An exposed phenylalanine lies on a strand of the target, an aspartyl protease from unclassified Deltaproteobacteria, with lysine and arginine side chains nearby. A 68-residue minibinder is modelled against this surface. All structures and binding outcomes described here are computed, and none comes from an experiment.

Target sequence: MADHPYRLDGELIIISVKLRGKLGSYNGKFVLDTGSSAIIIDHEIASDLGYSAKDGIGFSTVRSAVGKEKGYRLQIESIESLGQKTGSIEVRCHDLKEQGVEGLIGMSFLKQFKWCVDPEKQIISVK

Starting binder: SAELEKEAIDIAFDQMVEKFKAKGYDLDSEGAYDIEEVPNTPENNALLAEGMKELEAILKKLLEEANQ

Co-folded model of the target and the binder:
């Protein structure tokens, strides 16, 4: 069992992530979002990892207040967060400038282990 | 660049939307379908794959024009 402190940005839970791609790694701060099925990253982070839209394995869309935002699906080498590492994982790459976040960690990652949020201590406990 | 990537994605996606609209799938911003809801058939997968190839071609052209 391990406890991982998190930070708040307003009401958003922010956790540290490490992404690895073909040109190296990126250490980011992502929103923990159980309402998302996917891992979503800003398209410029994909560029820092050595990818571009031509490396995508398909199109991706996300809905916002202004309509569908277009992006692409991408397979990266790994993601690590909350002491857990998953290799060969799919992410969705989008322009997240309007959202003002680097990325979101959704259920595709979170479903793989048991975790709980303690808001009084501002920690996520992983078993 | 990231802006040229966005432009290429928009162009390629819009071309694909027209092909799927002819098949009865309205994928545009006001449409009834998300791209993830398109049935996984060989024909639909071929159209999606063609869209990704077109994205690559458009991006290459935009990058060449930007380097002139």
């Amino acid at each position: 069992m391990a406890d991982h402190p998190y930070r708040l940005d307003g009401e958003l839970i922010i956790i540290s992530v490490k992404l690895r791609g073909k040109l190296g790694s990126y250490n980011g701060k992502f929103v923990l979002d159980t309402g998302s099925s996917a891992i979503i990253i800003d398209h410029e982070i994909a560029s820092d990892l050595g990818y571009s839209a031509k490396d995508g394995i398909g199109f991706s869309t996300v809905r916002s207040a202004v309509g569908k935002e277009k992006g692409y699906r991408l397979q990266i080498e790994s993601i690590e967060s909350l002491g857990q590492k998953t290799g060969s994982i799919e992410v969705r790459c989008h322009d997240l400038k309007e959202q003002g976040v680097e990325g979101l960690i959704g259920m595709s990652f979170l479903k793989q282990f048991k975790w709980c949020v303690d808001p009084e201590k501002q920690i996520i406990s992983v078993k | 660049s990231a802006e040229l990537e966005k432009e290429a994605i928009d162009i390629a996606f819009d071309q694909m939307v027209e092909k799927f609209k002819a098949k009865g799938y309205d994928l545009d911003s006001e449409g009834a379908y998300d791209i993830e809801e398109v049935p996984n058939t060989p024909e639909n997968n071929a159209l999606l794959a063609e869209g990704m190839k077109e994205l690559e071609a458009i991006l290459k052209k935009l990058l060449e024009e930007a380097n002139q």

The phenylalanine is Phe59, and the binder surrounds it with its first helix, its second helix and the loop between them. Each design is made from, and compared with, the current lead, which at first is the starting binder. Mutations are always in the binder, and the partners they touch are in the target.

The first design, D14V/L27W, replaces Asp14 on the first helix, which forms a salt bridge with target Lys70, and Leu27 in the loop, whose backbone hydrogen-bonds to target Lys68. It is predicted to bind worse. Neither new residue keeps a lasting contact, and binder Asp28 and Tyr33 also release Lys68. Lost charge pairing and a disturbed loop could each contribute.

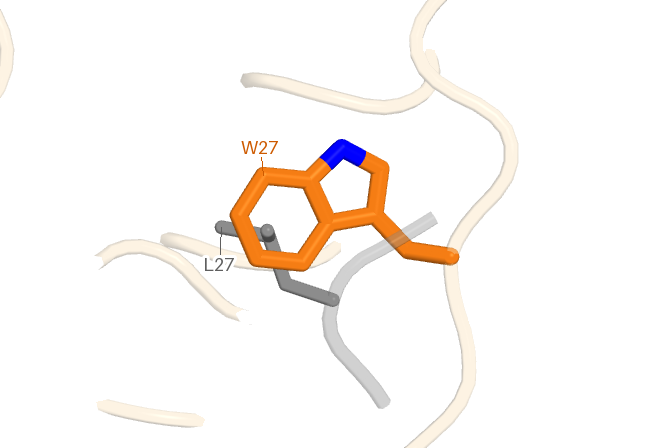
L27W, with the old binder overlaid on the new pose; old side chains are gray, new ones orange and target residues blue, though none is near enough to appear here. Here and below, any dashes link polar atoms that lie close in one sampled model; a bond that most other predictions lack is treated as absent in the text.

In K6R/M52H, the outgoing Lys6 lies against target His43 and pairs with Asp95, while Met52 on the second helix covers target Gly56, Gly58 and Phe59. Predicted binding is far worse. Arg6 pairs with Asp95 and Glu69 but leaves His43, and His52 touches only Gly56, hydrogen-bonding to its backbone. A polar ring probably substitutes poorly for flexible, nonpolar methionine beside Phe59.

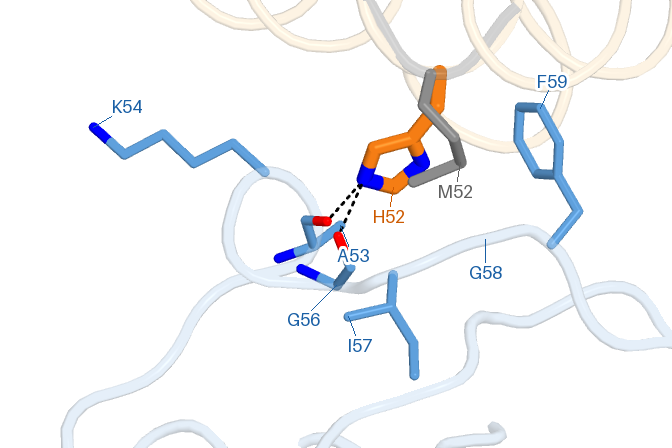
M52H beside target Gly56, Gly58 and Phe59.

E5L/G31D changes Glu5, which rests on target Ser52 and Ala53 and hydrogen-bonds to the Ala53 backbone, and loop residue Gly31, which grazes target Arg63 and Lys68. The design is predicted to bind worse. Leu5 moves to His43, and Asp31 finds no regular partner. Binder Lys6 loses His43, Ile9 loses Ala53 and Asp28 loses Lys68. Leucine cannot make the glutamate's hydrogen bond, which may help seat the helix.

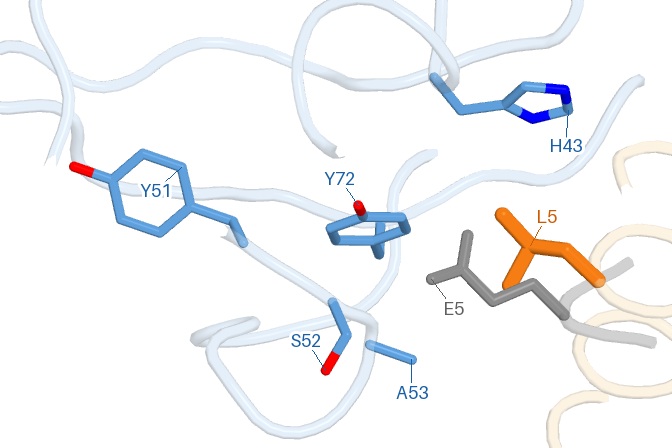
E5L near target His43, Ser52 and Ala53.

A12Y/M16L alters two first-helix residues that both lie against target Phe59. The pair is predicted to bind far worse, and no reliable pose emerges. Tyrosine may be too large for the space alanine occupies, although the branched leucine could also be responsible.

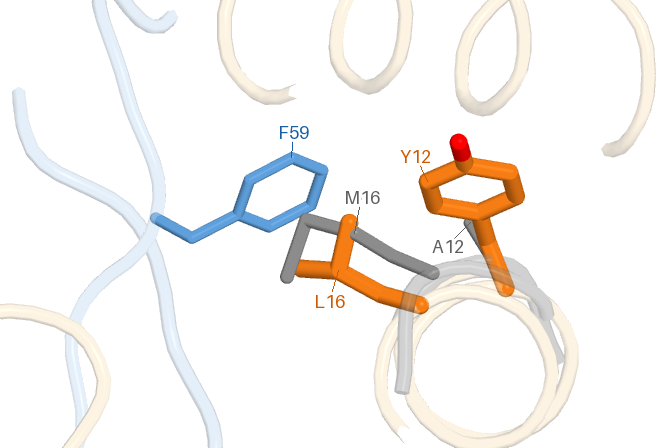
A12Y and M16L around target Phe59.

G31R/L55N revisits the lightly engaged Gly31 and replaces Leu55, which bridges target Ala53 and Phe59 from the second helix. This design is predicted to bind far worse, and its placement on the target is uncertain. Asparagine would put a polar amide in a nonpolar patch, while arginine would bring positive charge near Arg63 and Lys68; either could be costly.

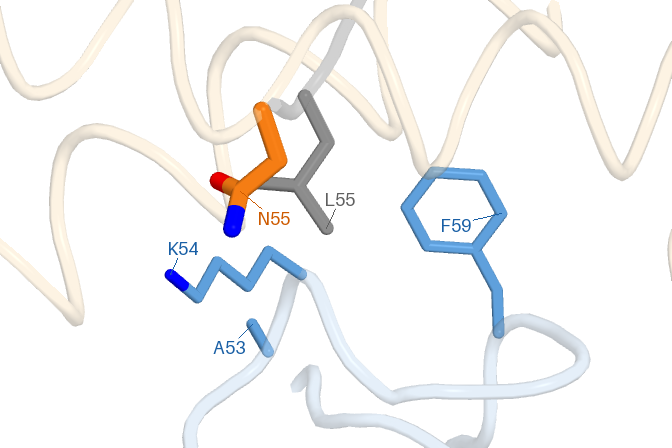
L55N with target Ala53, Lys54 and Phe59.

E5L/S29N again removes the glutamate bonded to target Ala53, now together with Ser29, a loop residue that brushes Arg63 and Lys68. The prediction is for worse binding. Asn29 remains peripheral, while Leu5 again shifts to His43 and the same contacts of binder Lys6 and Ile9 disappear. This repetition with a different partner mutation points to E5L as the likely cause.

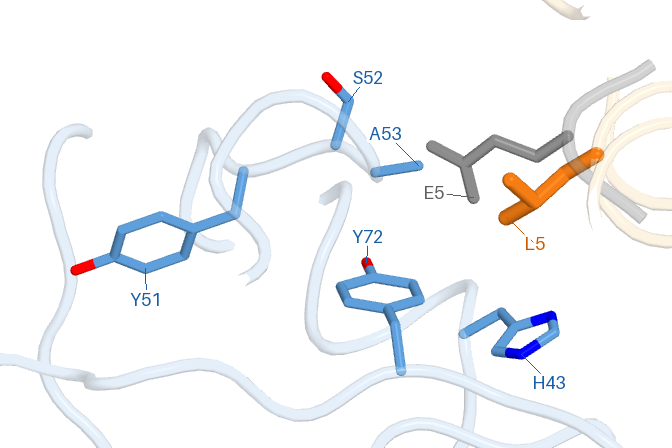
E5L among target His43, Ser52, Ala53 and Tyr72.

D34G/L48Y exchanges loop residue Asp34, salt-bridged to target Arg63 and Lys68, and second-helix Leu48, which only just reaches Phe59. It is predicted to bind worse. The pose shifts, with Tyr48 hydrogen-bonding to the Ala53 backbone and lying across Gly56, Gly58, Phe59 and Tyr72. Gly34 makes only a backbone bond to Arg63, and binder Glu5 loses Ser52 and Ala53. The added packing apparently does not repay the polar contacts surrendered.

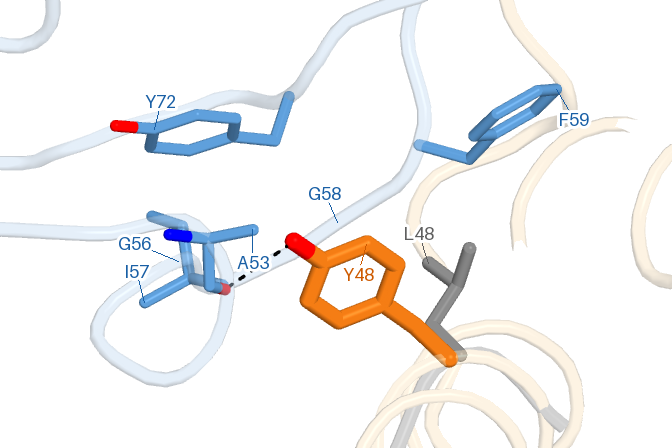
L48Y near target Ala53, Phe59 and Tyr72, with the old binder overlaid on the new pose.

In I9V/E36Q, the original Ile9 touches target Ala53, Lys70 and Gly71, and the loop's Glu36 hydrogen-bonds to Thr61 and pairs with Arg92. Predicted binding is about the same, and the current lead stays. Val9 trades Ala53 for Phe59, while Gln36 bonds to the side chain and backbone of Thr61 and rests against Arg92. These conservative replacements seem to preserve enough of each role.

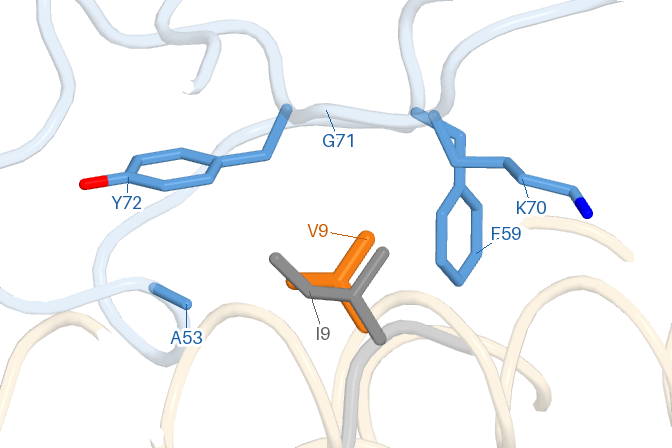
I9V with target Ala53, Phe59, Lys70 and Gly71.

E5K/D14E reverses the charge of the residue bonded to target Ala53 and lengthens the one paired with Lys70. The design is predicted to bind far worse, with no dependable pose. Lysine cannot accept a hydrogen bond as glutamate does, which fits the leucine results, but a contribution from D14E cannot be excluded.

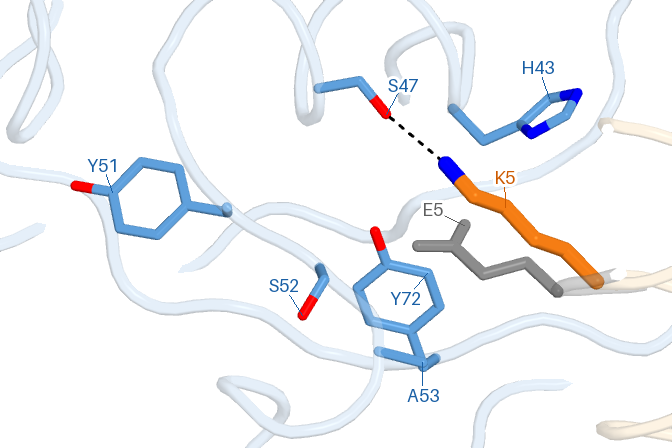
E5K near target His43, Ser52 and Ala53.

K6N/Y33Q replaces the lysine that meets target His43 and Asp95 and the loop tyrosine whose backbone bonds to Lys68. Binding is predicted to be essentially unchanged, so neither mutation is kept. Asn6 hydrogen-bonds to Asp95, and Gln33 retains the backbone bond. A neutral polar partner therefore appears sufficient for Asp95, and the tyrosine ring seems dispensable.

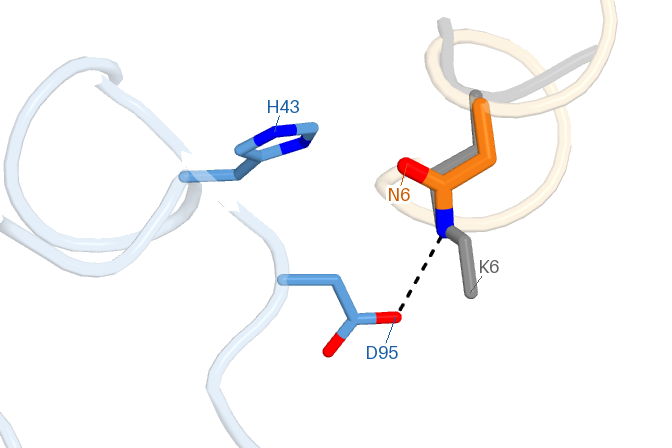
K6N facing target His43 and Asp95.

D28A/I35P changes two loop residues: Asp28, whose backbone bonds to target Lys68, and Ile35, which leans on Phe59. It is predicted to bind better and becomes the current lead. Ala28 only skims Lys68, Pro35 settles against Thr61, and binder Asp34 gains a hydrogen bond to Thr61. Proline may restrain the loop in a useful shape, though neither mutation is tested alone.

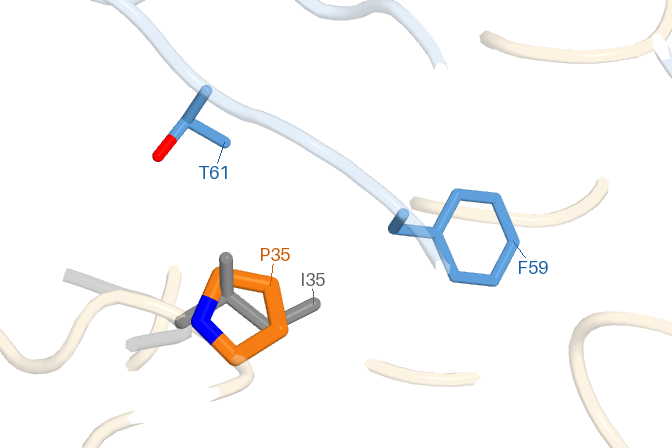
I35P beside target Phe59 and Thr61.

F13Y/A28P adds a hydroxyl to first-helix Phe13, which sits among target Phe59, Thr61 and Lys70, and replaces the alanine skimming Lys68. Worse binding is predicted. Tyr13 keeps the same neighbours, but Pro28 falls out of contact and binder Pro35 leaves Thr61. The cost may lie in burying the hydroxyl or in constraining the loop at an unsuitable point.

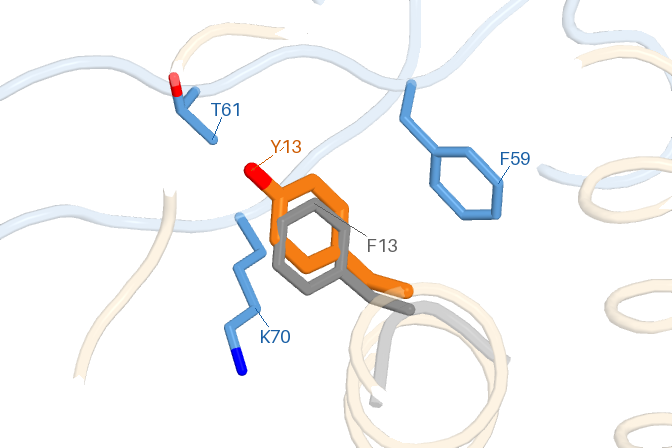
F13Y among target Phe59, Thr61 and Lys70.

Y33I/E56R replaces Tyr33, with its backbone bond to target Lys68, and second-helix Glu56, which lies along Lys54. The design is predicted to bind better and takes over as the current lead. Ile33 only grazes Lys68, Arg56 still lies along Lys54, and binder Pro35 loses its packing with Thr61. These contacts do not explain the gain.

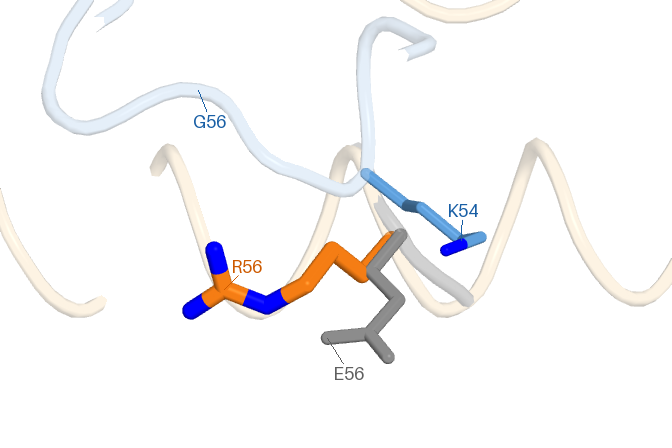
E56R next to target Lys54 and Gly56.

A2L/L47I enlarges Ala2, which touches target His43 from the start of the first helix, and changes second-helix Leu47, which has no regular partner. Predicted binding is better, and both mutations are carried forward. Leu2 reaches Glu44 as well as His43, whereas Ile47 stays off the interface. The wider packing plausibly accounts for the gain, even though binder Glu3 now approaches the like-charged Asp95.

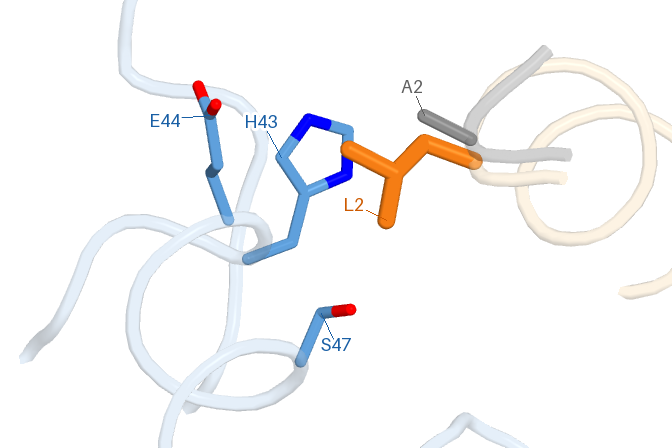
A2L with target His43, Glu44 and Ser47.

M16Q/E30F replaces Met16, against target Phe59, and loop residue Glu30, whose backbone bonds to Arg63 in the current lead. It is predicted to bind worse. Gln16 still meets Phe59, but Phe30 makes no persistent contact. Binder Met52 gains Ile57, while Arg56 loses a hydrogen bond to the target's Gly56 backbone. A more polar neighbour for Phe59 and a loosened loop are both possible causes.

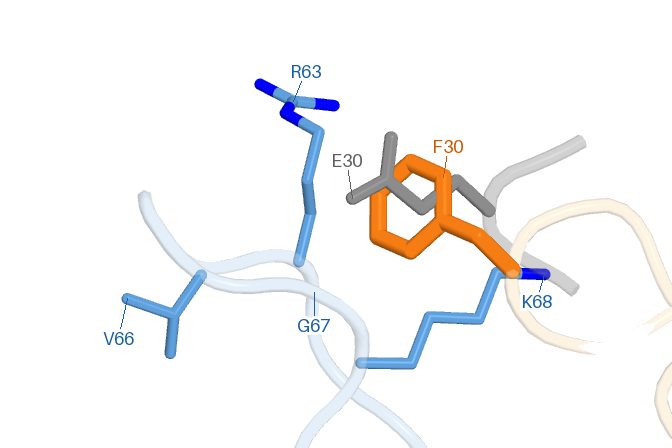
E30F near target Arg63, Val66, Gly67 and Lys68.

A32P/R56D changes loop residue Ala32, at the fringe of target Lys68, and Arg56, which by now hydrogen-bonds to the backbone of target Lys54 and Gly56. The design is predicted to bind about equally well and is not adopted. Asp56 hardly reaches Lys54, and binder Asp10 and Asp14 release Lys70. Pro32 takes over from Glu30 in bonding to Arg63, and the backbone of binder residues 27 to 29 engages Lys68. Gains in the loop may offset losses along the helices.

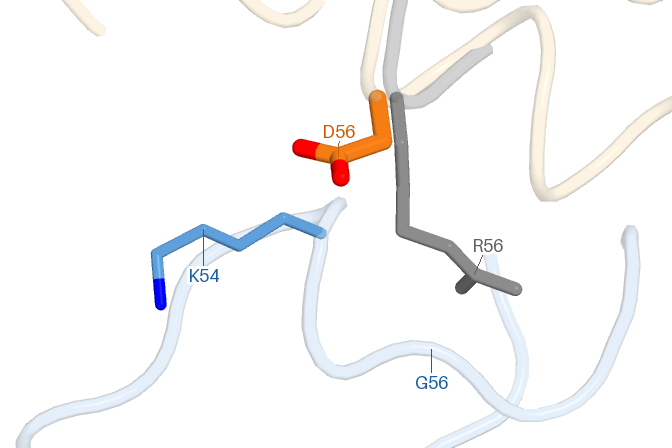
R56D beside target Lys54 and Gly56.

P35M/R56W replaces the proline, now only lightly touching target Phe59 and Thr61, and the same backbone-bonded arginine. It is predicted to bind far worse. Met35 has no stable partner, Trp56 lies on Lys54 without the hydrogen bonds, and binder Asp34 loses its bond to Thr61. Since the aspartate design also gives up the arginine's bonds at no net cost, a freer loop or the bulk of tryptophan is the likelier explanation.

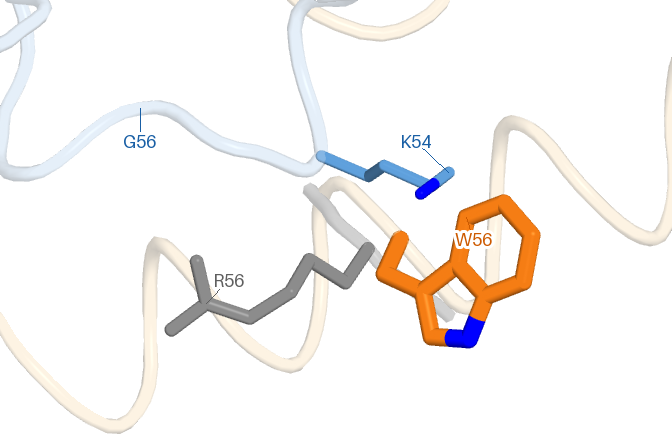
R56W against target Lys54 and Gly56.

The best design overall is A2L/D28A/Y33I/I35P/L47I/E56R, which has a confidently modelled interface and is predicted to bind far better than the starting binder.

Final binder: SLELEKEAIDIAFDQMVEKFKAKGYDLASEGAIDPEEVPNTPENNAILAEGMKELRAILKKLLEEANQ

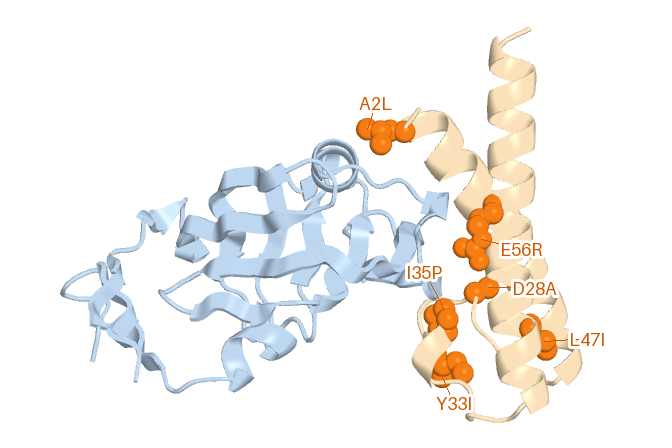
The whole final complex, with the target pale blue, the binder pale orange and side chains that differ from the start as orange spheres.

The predictions favor a nonpolar enclosure for target Phe59, built from binder Ile9, a small Ala12, Phe13, Met16, Met52 and Leu55. Around it they favor Glu5 bonded to the target's Ala53 backbone, leucine at position 2 against His43 and Glu44, and lysine or asparagine at position 6 facing Asp95. The target's basic residues are met by binder acids: Asp10 and Asp14 at Lys70, Asp34 at Lys68, and Glu36 at Arg92, where glutamine also appears acceptable. Proline at 35 and arginine at 56 accompany gains, although paired mutations leave their individual worth uncertain. The predictions argue against replacing Glu5 with leucine or lysine, against crowding Phe59 or making its neighbours polar, and against large aromatic residues at loop positions 27 and 30, where they find no partner.